A phenylalanine ring stands on the surface of this target, and four helices of a small protein are arranged to meet it. Greasy and flat, it invites greasy partners, yet acidic residues crowd the ground around it. How should a binder serve both? The target is the polymerase beta nucleotidyltransferase domain-containing protein from [Limnothrix rosea] IAM M-220, or perhaps one domain of it. The binder is a minibinder of 70 residues. Every structure and every verdict on binding below comes from computation, not from the bench, so whether any of these designs truly binds is unknown.

Target sequence: MSLDSTQLYERLATSKDLISDFCRNWQITQLAIFGSVLRNDFRSDSDVDFLIVLSDNTHLSFSEFLDLEEQLSNLVKRDVDIIFVNDLERSENWIRRKHILETATVIYES
Starting design: RRRRRYRLRRFKKRGQSHEAYRQRLADTVGVNGNAVKEVRDLAREEPDPEVRRFYLEMAAFFEERLAAQR

Co-folded model of the target and the binder:
Amino acid sequence: MSLDSTQLYERLATSKDLISDFCRNWQITQLAIFGSVLRNDFRSDSDVDFLIVLSDNTHLSFSEFLDLEEQLSNLVKRDVDIIFVNDLERSENWIRRKHILETATVIYES
Amino acid sequence: RRRRRYRLRRFKKRGQSHEAYRQRLADTVGVNGNAVKEVRDLAREEPDPEVRRFYLEMAAFFEERLAAQR
């Protein structure tokens, strides 16, 4: 339930500085995590779920999205699932959308 | 090369259900003529037949969605 910052970054297998560098490189204005990484059922084979907000002027091409996904996966040494907040707001599953937005933890904000 | 290795691993891990992944990519990058062209160019340059097939399927998916938009 209550996960402190040290434990969180141990699960993420990275540092706040590396996260910040990654976010600046990709013009990410907010990066948040949600899902099992925040809970007691987080396992050695669990993916990490991310919410991403890009700056207003940033649009990703197909290859750029795949590169971002790969780089984030390499950073946390796990597969990642990325949801952009604008895409989440369009989701038909309003129960899941509400749960994700209410439980996400922001780890980077420009 | 790093793209090929990651994409093969992710493709294999996600198994055979590519529909949700294709939809997520379409939502994120937006379906338009430039996106279709980019994916087809990636397919043309990709030597690995499994990754090339993935790109071709994605391009077809984008084209279908683009045609539905009129």
């Amino acid at each position: 339930m209550s996960l402190d910052s040290t434990q969180l970054y141990e699960r993420l297998a990275t540092s706040k500085d590396l996260i910040s560098d990654f976010c600046r490189n990709w013009q990410i204005t907010q990066l948040a995590i949600f899902g099992s990484v925040l809970r007691n059922d987080f396992r050695s084979d669990s993916d990490v779920d991310f919410l991403i907000v890009l700056s207003d002027n940033t649009h990703l091409s197909f290859s750029e999205f795949l590169d971002l996904e790969e780089q984030l996966s390499n950073l946390v040494k796990r597969d990642v699932d990325i949801i952009f907040v604008n895409d989440l707001e369009r989701s038909e599953n309003w129960i899941r959308r509400k749960h994700i937005l209410e439980t996400a933890t922001v780890i980077y904000e420009s | 090369r790093r793209r090929r290795r990651y994409r093969l691993r992710r493709f294999k891990k996600r198994g055979q259900s590519h529909e949700a992944y294709r939809q997520r990519l379409a939502d994120t990058v937006g379906v338009n003529g430039n996106a279709v062209k980019e994916v087809r160019d990636l397919a043309r340059e990709e030597p690995d037949p499994e990754v090339r097939r993935f790109y071709l399927e994605m391009a077809a998916f984008f084209e279908e969605r683009l045609a539905a938009q009129r």

The ring is the target's Phe62. Near it lie the target's Phe65 and Leu66, and around them the acids Asp47, Asp67, Glu69, Glu70, Asp79, Asp81 and Asp87. In the starting model, the binder's helices 2, 3 and 4 surround Phe62, while its arginine-rich first loop and helix 1 face the acids. The binder has a Phe62 of its own, so watch whose residue is meant.

What happens if the first variant is R3Y/R24K/V39Y? In the starting design, the binder's loop residue Arg3 forms a salt bridge with target Asp67, Arg24 on helix 2 lies loosely near Asp81 and Ile82, and Val39 on helix 3 rests against Phe62.

Prediction: the combination is strongly damaging, and the starting design remains the current lead. The model finds no bound arrangement it can trust, so there are no new contacts to read and no way to divide the blame among the three.

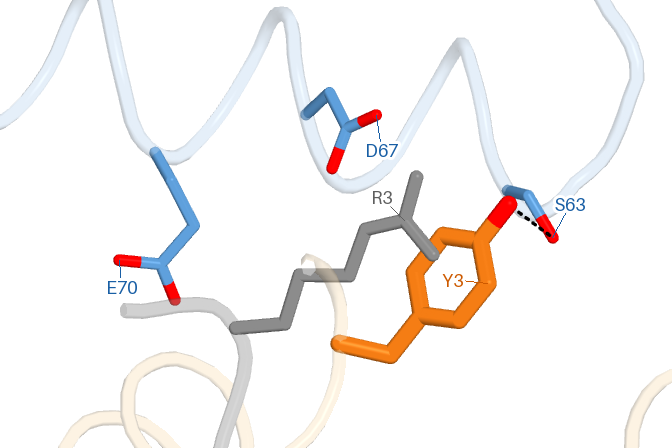
Close-up of R3Y, with the old side chain in gray, the new one in orange and target residues Ser63, Asp67 and Glu70 in blue. Here and below, any dashes link polar atoms that lie close in one sampled model; the discussion ignores those that don't recur across predictions.

Can one positive residue stand in for another? R9K tests this on helix 1, where the binder's Arg9 forms a salt bridge with target Asp79.

Prediction: predicted affinity decreases, and Arg9 stays. Lys9 reaches no lasting partner on the target. Nearby, the binder's Tyr6 leaves Glu69 and Arg10 loses its salt bridge with Asp81. Since the charge is unchanged, the likely difference is arginine's larger charged group, which may hold an acid here more easily than lysine's does.

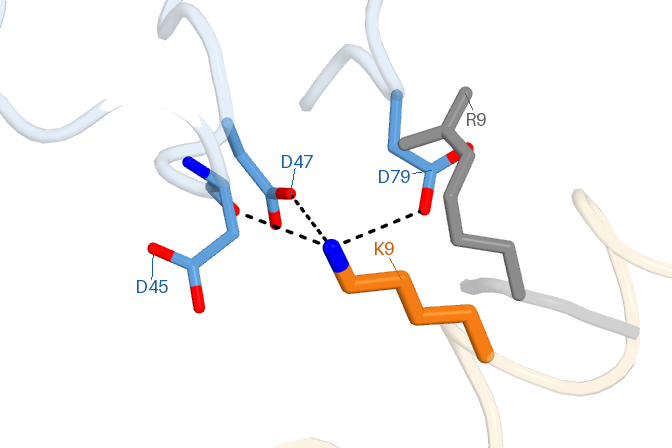
Close-up of R9K, with the old binder laid onto the new pose and target residues Asp45, Asp47 and Asp79 drawn.

What if two side chains are trimmed at once, in Y6F/L25A? The binder's Tyr6, in the first loop, hydrogen-bonds to target Glu69 and lies against Glu69, Glu70 and Ser73. Leu25, on helix 2, touches Phe62 and Phe65.

Prediction: the pair is advantageous, and both substitutions are carried into the current lead. Phe6 now sits on Leu66, and the smaller Ala25 still touches both phenylalanines. Elsewhere Arg14 meets Asp47, Gln16 hydrogen-bonds to Asp81 and Tyr21 reaches Phe65, while Arg7 leaves Leu66 and Arg9 gives up its salt bridge with Asp79. A purely greasy ring plausibly suits Leu66, but the two substitutions were never separated.

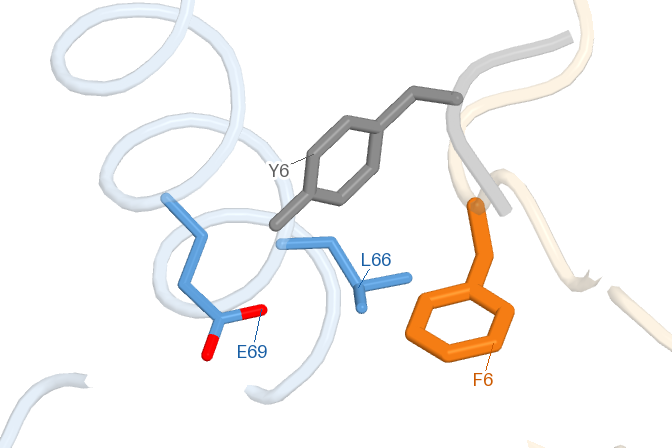
Close-up of Y6F, with the old binder laid onto the new pose and target residues Leu66 and Glu69 drawn.

How does the new lead take R5K/E38A/F62Y? The binder's Arg5 touches Leu66 and forms a salt bridge with Asp67. Glu38, on helix 3, hydrogen-bonds through its side chain to the backbone of Phe62 and Ser63 and to the side chain of Ser63. The binder's own Phe62, on helix 4, lies against the target's Phe62.

Prediction: the calculation strongly disfavors this variant, and nothing is carried forward. Again no reliable bound model emerges. Removing Glu38's polar end may well contribute, but three changes arrive together and the contacts cannot settle it.

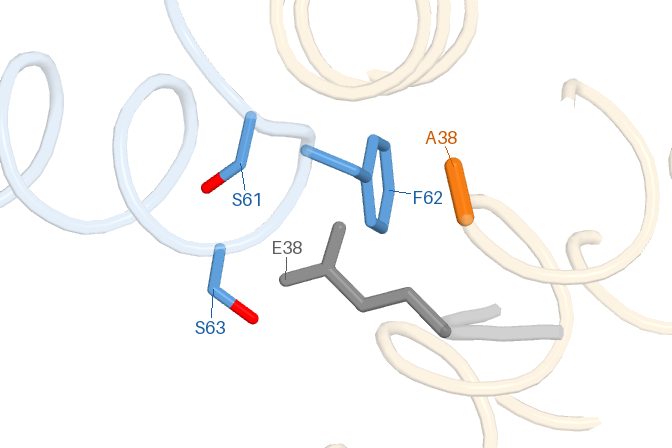
Close-up of E38A, with the variant laid onto the earlier design's pose and target residues Ser61, Phe62 and Ser63 drawn.

Does the target's Phe62 care what covers it? V39N replaces the binder's Val39, which sits against that ring, with a polar residue of similar size.

Prediction: the substitution is damaging, and Val39 is kept. Asn39 still touches Phe62, but the neighboring Glu38 loses a hydrogen bond to the backbone of Ser63. The likely reason is polarity: an amide is a poorer companion for an aromatic ring than a greasy side chain.

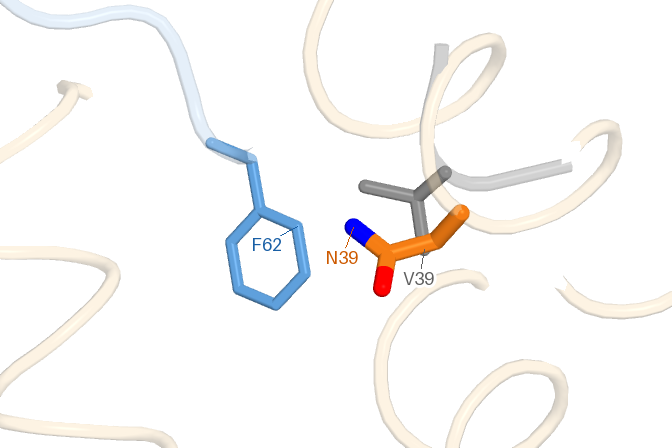
Close-up of V39N, with target residue Phe62 drawn.

How much depends on the binder's Arg5? R5Y removes a loop residue that touches Leu66 and forms a salt bridge with Asp67.

Prediction: hardly anything changes; the substitution is tolerated but not adopted. Tyr5 finds no settled place on the target. Phe6 leaves Leu66 and Gln16 loses its hydrogen bond to Asp81, while Arg3 moves against Glu70. Perhaps the loop's other arginines cover for the missing charge.

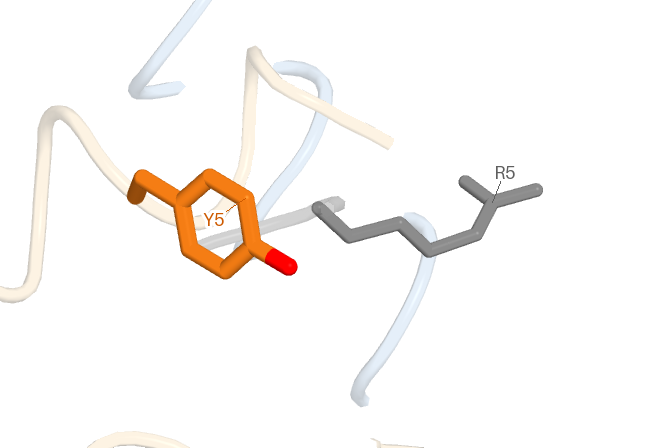
Close-up of R5Y, with the old binder laid onto the new pose and no target residue close enough to be drawn.

What could be made of the binder's Arg24, which sits on helix 2 near Asp81, Ile82 and Asp87 without gripping any of them? R24Q offers a neutral, polar side chain.

Prediction: the calculation sees no real difference, and Arg24 stays in the current lead. Gln24's side chain hydrogen-bonds to the backbone of Ile82, but Gln16 loses its bond to Asp81. One polar contact gained for one lost could explain the even result.

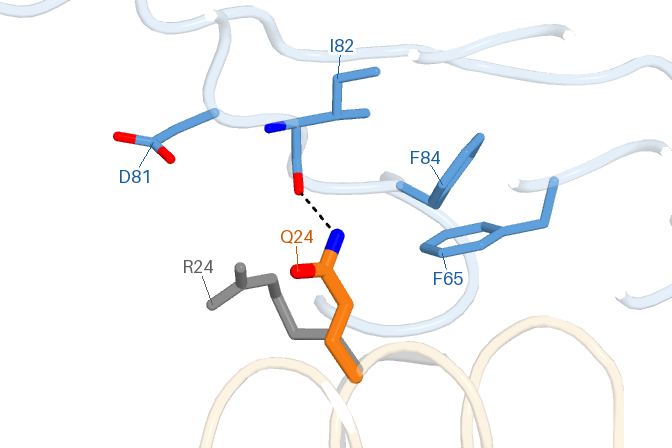
Close-up of R24Q, with target residues Phe65, Asp81, Ile82 and Phe84 drawn.

And if the same position keeps its charge? R24K is now tried alone, replacing the same loosely placed arginine.

Prediction: this one is favored by the calculation, and Lys24 joins the current lead. Its side chain forms a salt bridge with Asp81, hydrogen-bonds to the backbone of Ile82 and lies along Phe65. Arg4 also gains a salt bridge with Asp67 and contact with Ser63, though Arg10 gives up its bridge to Asp81. Lysine seems to combine the backbone bond that glutamine found with a charge that glutamine lacks.

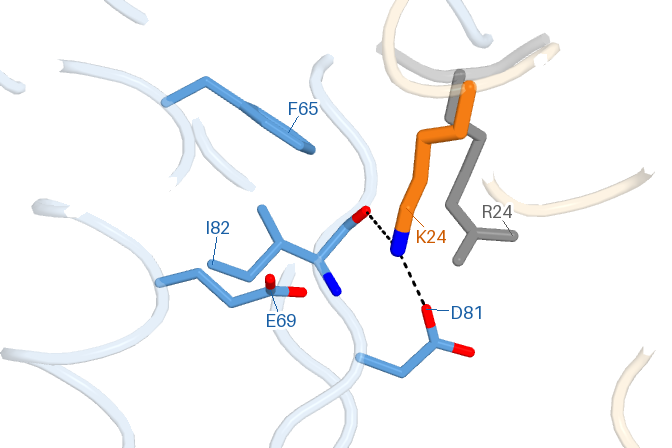
Close-up of R24K, with target residues Phe65, Glu69, Asp81 and Ile82 drawn.

Would more grease help at the edge of the site? R4F/M58V changes the binder's Arg4, which touches Ser63 and Leu66 and forms a salt bridge with Asp67, and Met58 on helix 4, which covers Phe62.

Prediction: predicted affinity decreases, and neither substitution is kept. Phe4 holds on to Leu66 but not Asp67, and Val58 still touches Phe62. Arg10 leaves the backbone of Val80 for Asp79, with which Lys13 loses its salt bridge. A neutral ring cannot answer Asp67's charge, a plausible cost, though the pair remains untested singly.

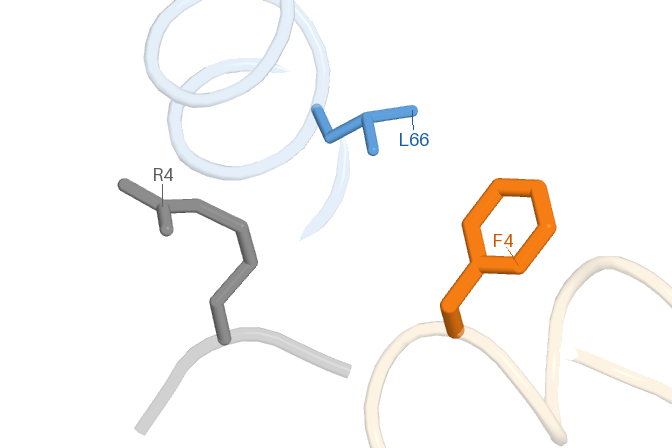
Close-up of R4F, with the old binder laid onto the new pose and target residue Leu66 drawn.

What do F6Q/V29A do together? The binder's Phe6 sits on Leu66. Val29, on helix 2, touches Ser61, Phe62 and Phe65, and its backbone hydrogen-bonds to His59.

Prediction: the variant is strongly damaging, and the current lead stands. Gln6 makes no durable contact. Ala29 keeps the backbone bond, Ser61 and Phe62, but loses Phe65. Arg4, Arg10 and Lys13 each lose a contact as well. Both substitutions remove greasy surface, which probably matters beside Leu66 and Phe65, but their shares are unknown.

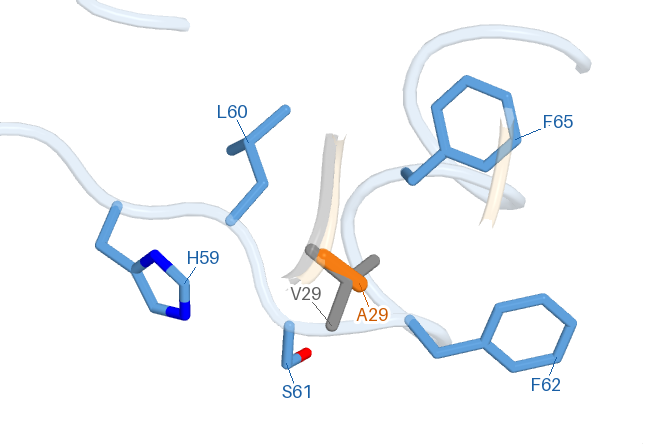
Close-up of V29A, with target residues His59, Leu60, Ser61, Phe62 and Phe65 drawn.

Where does R4F/Y21V/D41N lead? Arg4 holds Asp67 and touches Ser63 and Leu66. Tyr21, on helix 2, hydrogen-bonds to Glu69 and rests on Glu69 and Phe65. Asp41, on helix 3, has no stable contact with the target.

Prediction: predicted affinity drops sharply, and all three original residues remain. With no dependable bound model, the contacts cannot say which loss matters most.

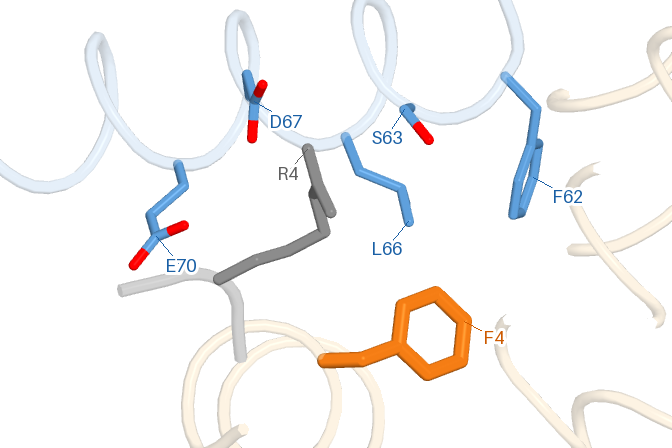
Close-up of R4F, with the variant laid onto the earlier design's pose and target residues Phe62, Ser63, Leu66, Asp67 and Glu70 drawn.

What about three changes along helix 2, K24R/A25S/T28Y? Lys24 binds Asp81 and the backbone of Ile82 and touches Phe65. Ala25 touches Phe62 and Phe65. Thr28 sits against Phe65 and Phe84 and hydrogen-bonds to Asp87.

Prediction: the calculation disfavors the set by a wide margin, so helix 2 is left as it was. The bound arrangement is no longer credible. Tyrosine is far bulkier than threonine, so crowding is one possible reason, but the contacts do not isolate it.

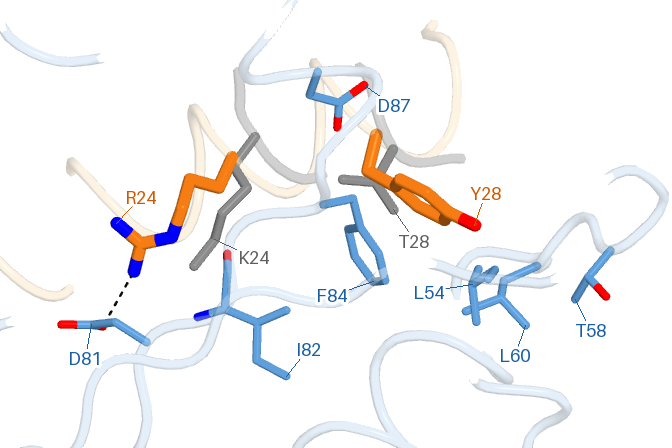
Close-up of T28Y and K24R, with target residues Leu54, Thr58, Leu60, Asp81, Ile82, Phe84 and Asp87 drawn.

Beside an aromatic ring, is another ring better than an acid? E38F replaces the binder's Glu38, which touches Phe62 and Ser63 and hydrogen-bonds to the backbone of both and to Ser63's side chain.

Prediction: the substitution is damaging, and Glu38 is retained. Phe38 still covers Phe62 and Ser63, but every one of those hydrogen bonds is gone. Arg4, Phe6 and Leu42 also lose contacts, while Arg10 gains Asp79. The simplest inference is that a hydrocarbon ring cannot replace the polar contacts.

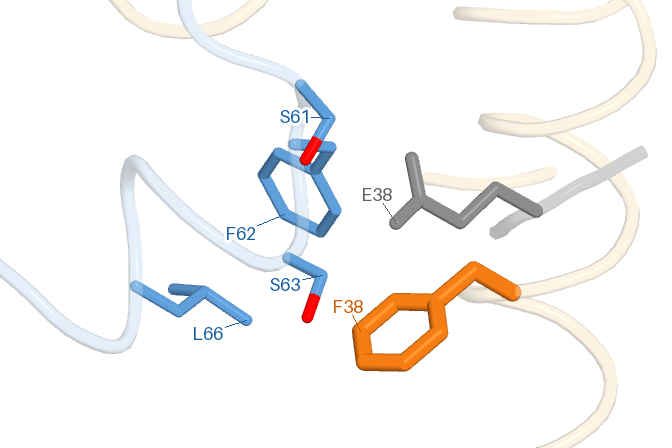
Close-up of E38F, with target residues Ser61, Phe62, Ser63 and Leu66 drawn.

What comes of R5W/R7D/L42V? Arg5 now lies only loosely near Glu70, Arg7 forms a salt bridge with Asp79, and Leu42, on helix 3, covers Phe62.

Prediction: the result is a near tie, tolerated but not adopted. Trp5 settles against Glu70, Asp7 touches nothing for long, and Val42 reaches both Phe62 and Leu66. Arg4 leaves Ser63, Phe6 leaves Leu66 and Arg10 loses the backbone of Val80. Gains and losses may offset one another, but the contacts do not show how.

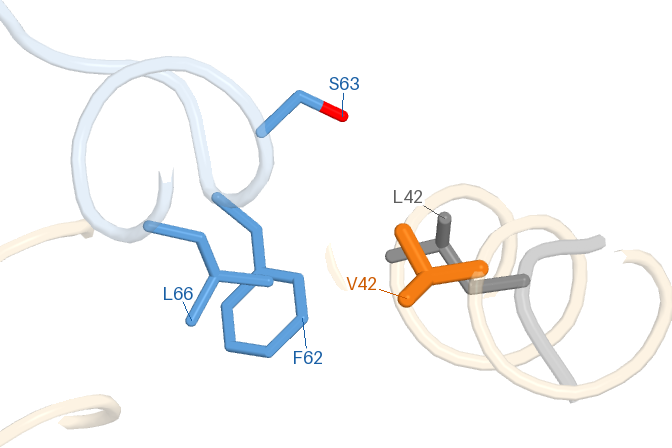
Close-up of L42V, with target residues Phe62, Ser63 and Leu66 drawn.

Can subtler changes pass, as in V29T/E38D? Val29 touches Ser61, Phe62 and Phe65, with its backbone bonded to His59; Glu38 makes its hydrogen bonds to Phe62 and Ser63.

Prediction: the pair is strongly damaging and is set aside. Thr29 keeps all of Val29's contacts and adds Leu60. Asp38, however, only grazes Ser61 and Phe62, without the hydrogen bonds, and Ala25 leaves Phe65. Aspartate has the same charge as glutamate but a shorter side chain, so reach is the likelier problem, though the pair was not split.

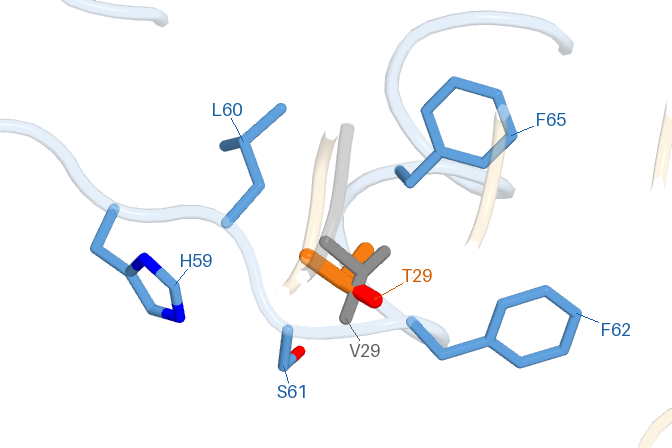
Close-up of V29T, with target residues His59, Leu60, Ser61, Phe62 and Phe65 drawn.

How does the lead respond to R4M/R14Y/V39N? Arg4 holds Asp67, Arg14 on helix 1 forms a salt bridge with Asp47, and Val39 covers Phe62.

Prediction: predicted affinity falls heavily, and the current lead is unchanged. Met4 has no steady partner, Tyr14 is only loosely near Asp81, and Asn39 still touches Phe62. Phe6 leaves Leu66, and Lys13 loses Asp79. Two positive charges vanish from an acidic neighborhood, a probable but unseparated cause.

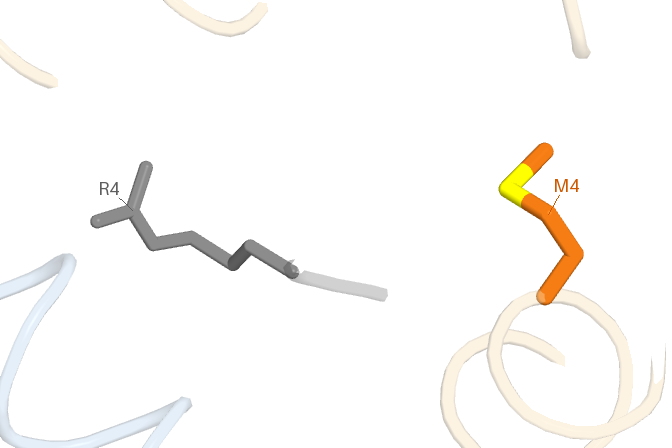
Close-up of R4M, with the old binder laid onto the new pose and no target residue close enough to be drawn.

Next, R14Y/Y21T/L42F: what follows when Arg14 (bound to Asp47), Tyr21 (on Phe65 and Glu69, with a hydrogen bond to Glu69) and Leu42 (on Phe62) all change?

Prediction: this is strongly damaging, and none of it is carried forward. No trustworthy bound model forms, so the contacts leave the cause open.

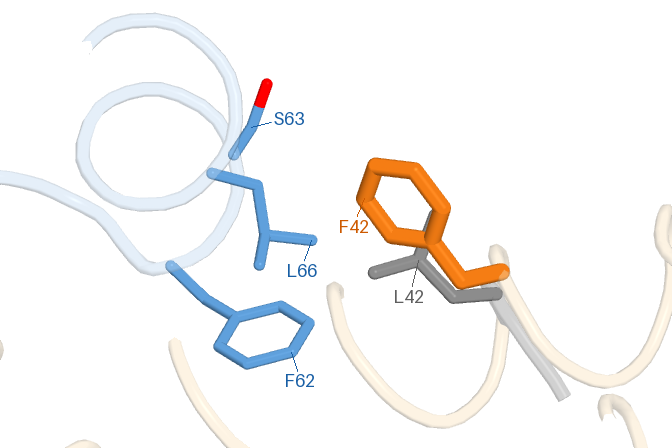
Close-up of L42F, with target residues Phe62, Ser63 and Leu66 drawn.

Finally, what does R1Q/G33P/V39I do? Arg1, at the start of the chain, and Gly33, in helix 3, make no lasting contact with the target; Val39 sits on Phe62.

Prediction: the trio is advantageous, and all three substitutions enter the current lead. Gln1 and Pro33 still touch nothing on the target, Ile39 stays on Phe62, and Arg4 leaves Ser63. Isoleucine offers slightly more greasy surface than valine, which may help, but the contacts barely change and do not explain the gain.

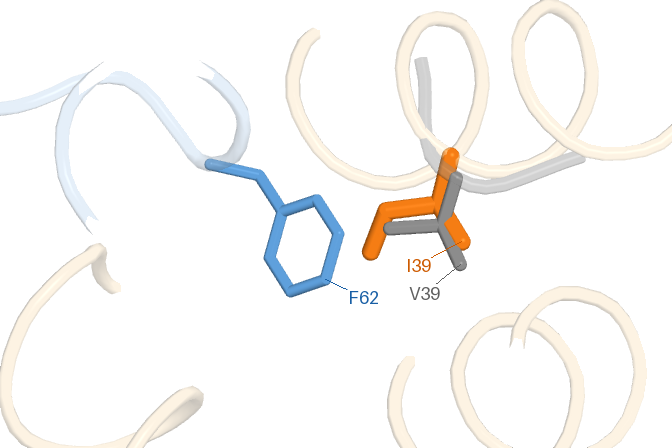
Close-up of V39I, with target residue Phe62 drawn.

The last lead is the overall best: the starting design plus Y6F/L25A, R24K and R1Q/G33P/V39I. Its predicted advantage over the start is large, and its modelled interface is confident.

Final design: QRRRRFRLRRFKKRGQSHEAYRQKAADTVGVNPNAVKEIRDLAREEPDPEVRRFYLEMAAFFEERLAAQR

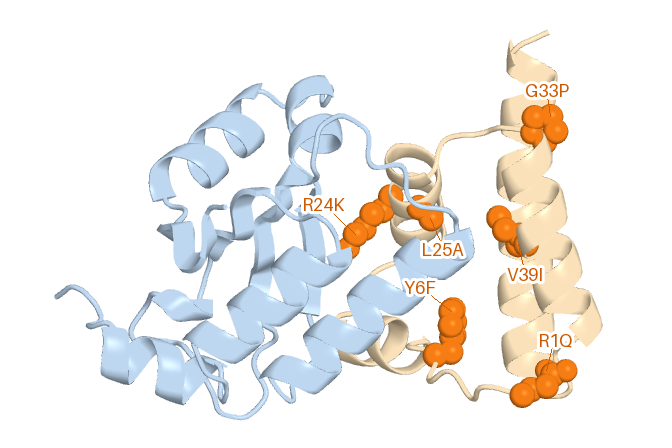
The whole final complex, with the target in pale blue, the binder in pale orange and the side chains that differ from the start as orange spheres.

So what does this target want from a binder? Around its Phe62, the predictions favor a greasy cover: Ala25, Val29, Ile39, Leu42, Tyr55 and Met58 all touch that ring in the final model. Position 39 should stay greasy, since asparagine alone is damaging there; isoleucine comes recommended only as part of a trio. Position 42 appears to accept valine within a neutral combination, while phenylalanine appears only in a damaging one.

Beside the ring, position 38 wants glutamate. Phenylalanine alone is damaging, and alanine and aspartate both appear in strongly damaging groups, which fits a need for both a polar end and enough length to reach Phe62's backbone and Ser63.

Toward the acids, the predictions favor positive charge placed with care. Lysine at position 24 is the clearest single gain, meeting Asp81 and the backbone of Ile82. Arg4 facing Asp67 and Arg14 facing Asp47 and Asp81 look worth keeping, although they were replaced only in combinations. Not every arginine counts equally: position 5 tolerates tyrosine. Nor are positive residues always interchangeable, as R9K shows in the starting design.

Keep Tyr21 near Phe65 and Glu69, Thr28 near Asp87 and phenylalanine at position 6 on Leu66, with the caution that none of these was tested alone. Above all, avoid polar side chains against Phe62, and avoid trading Glu38's hydrogen bonds for more grease.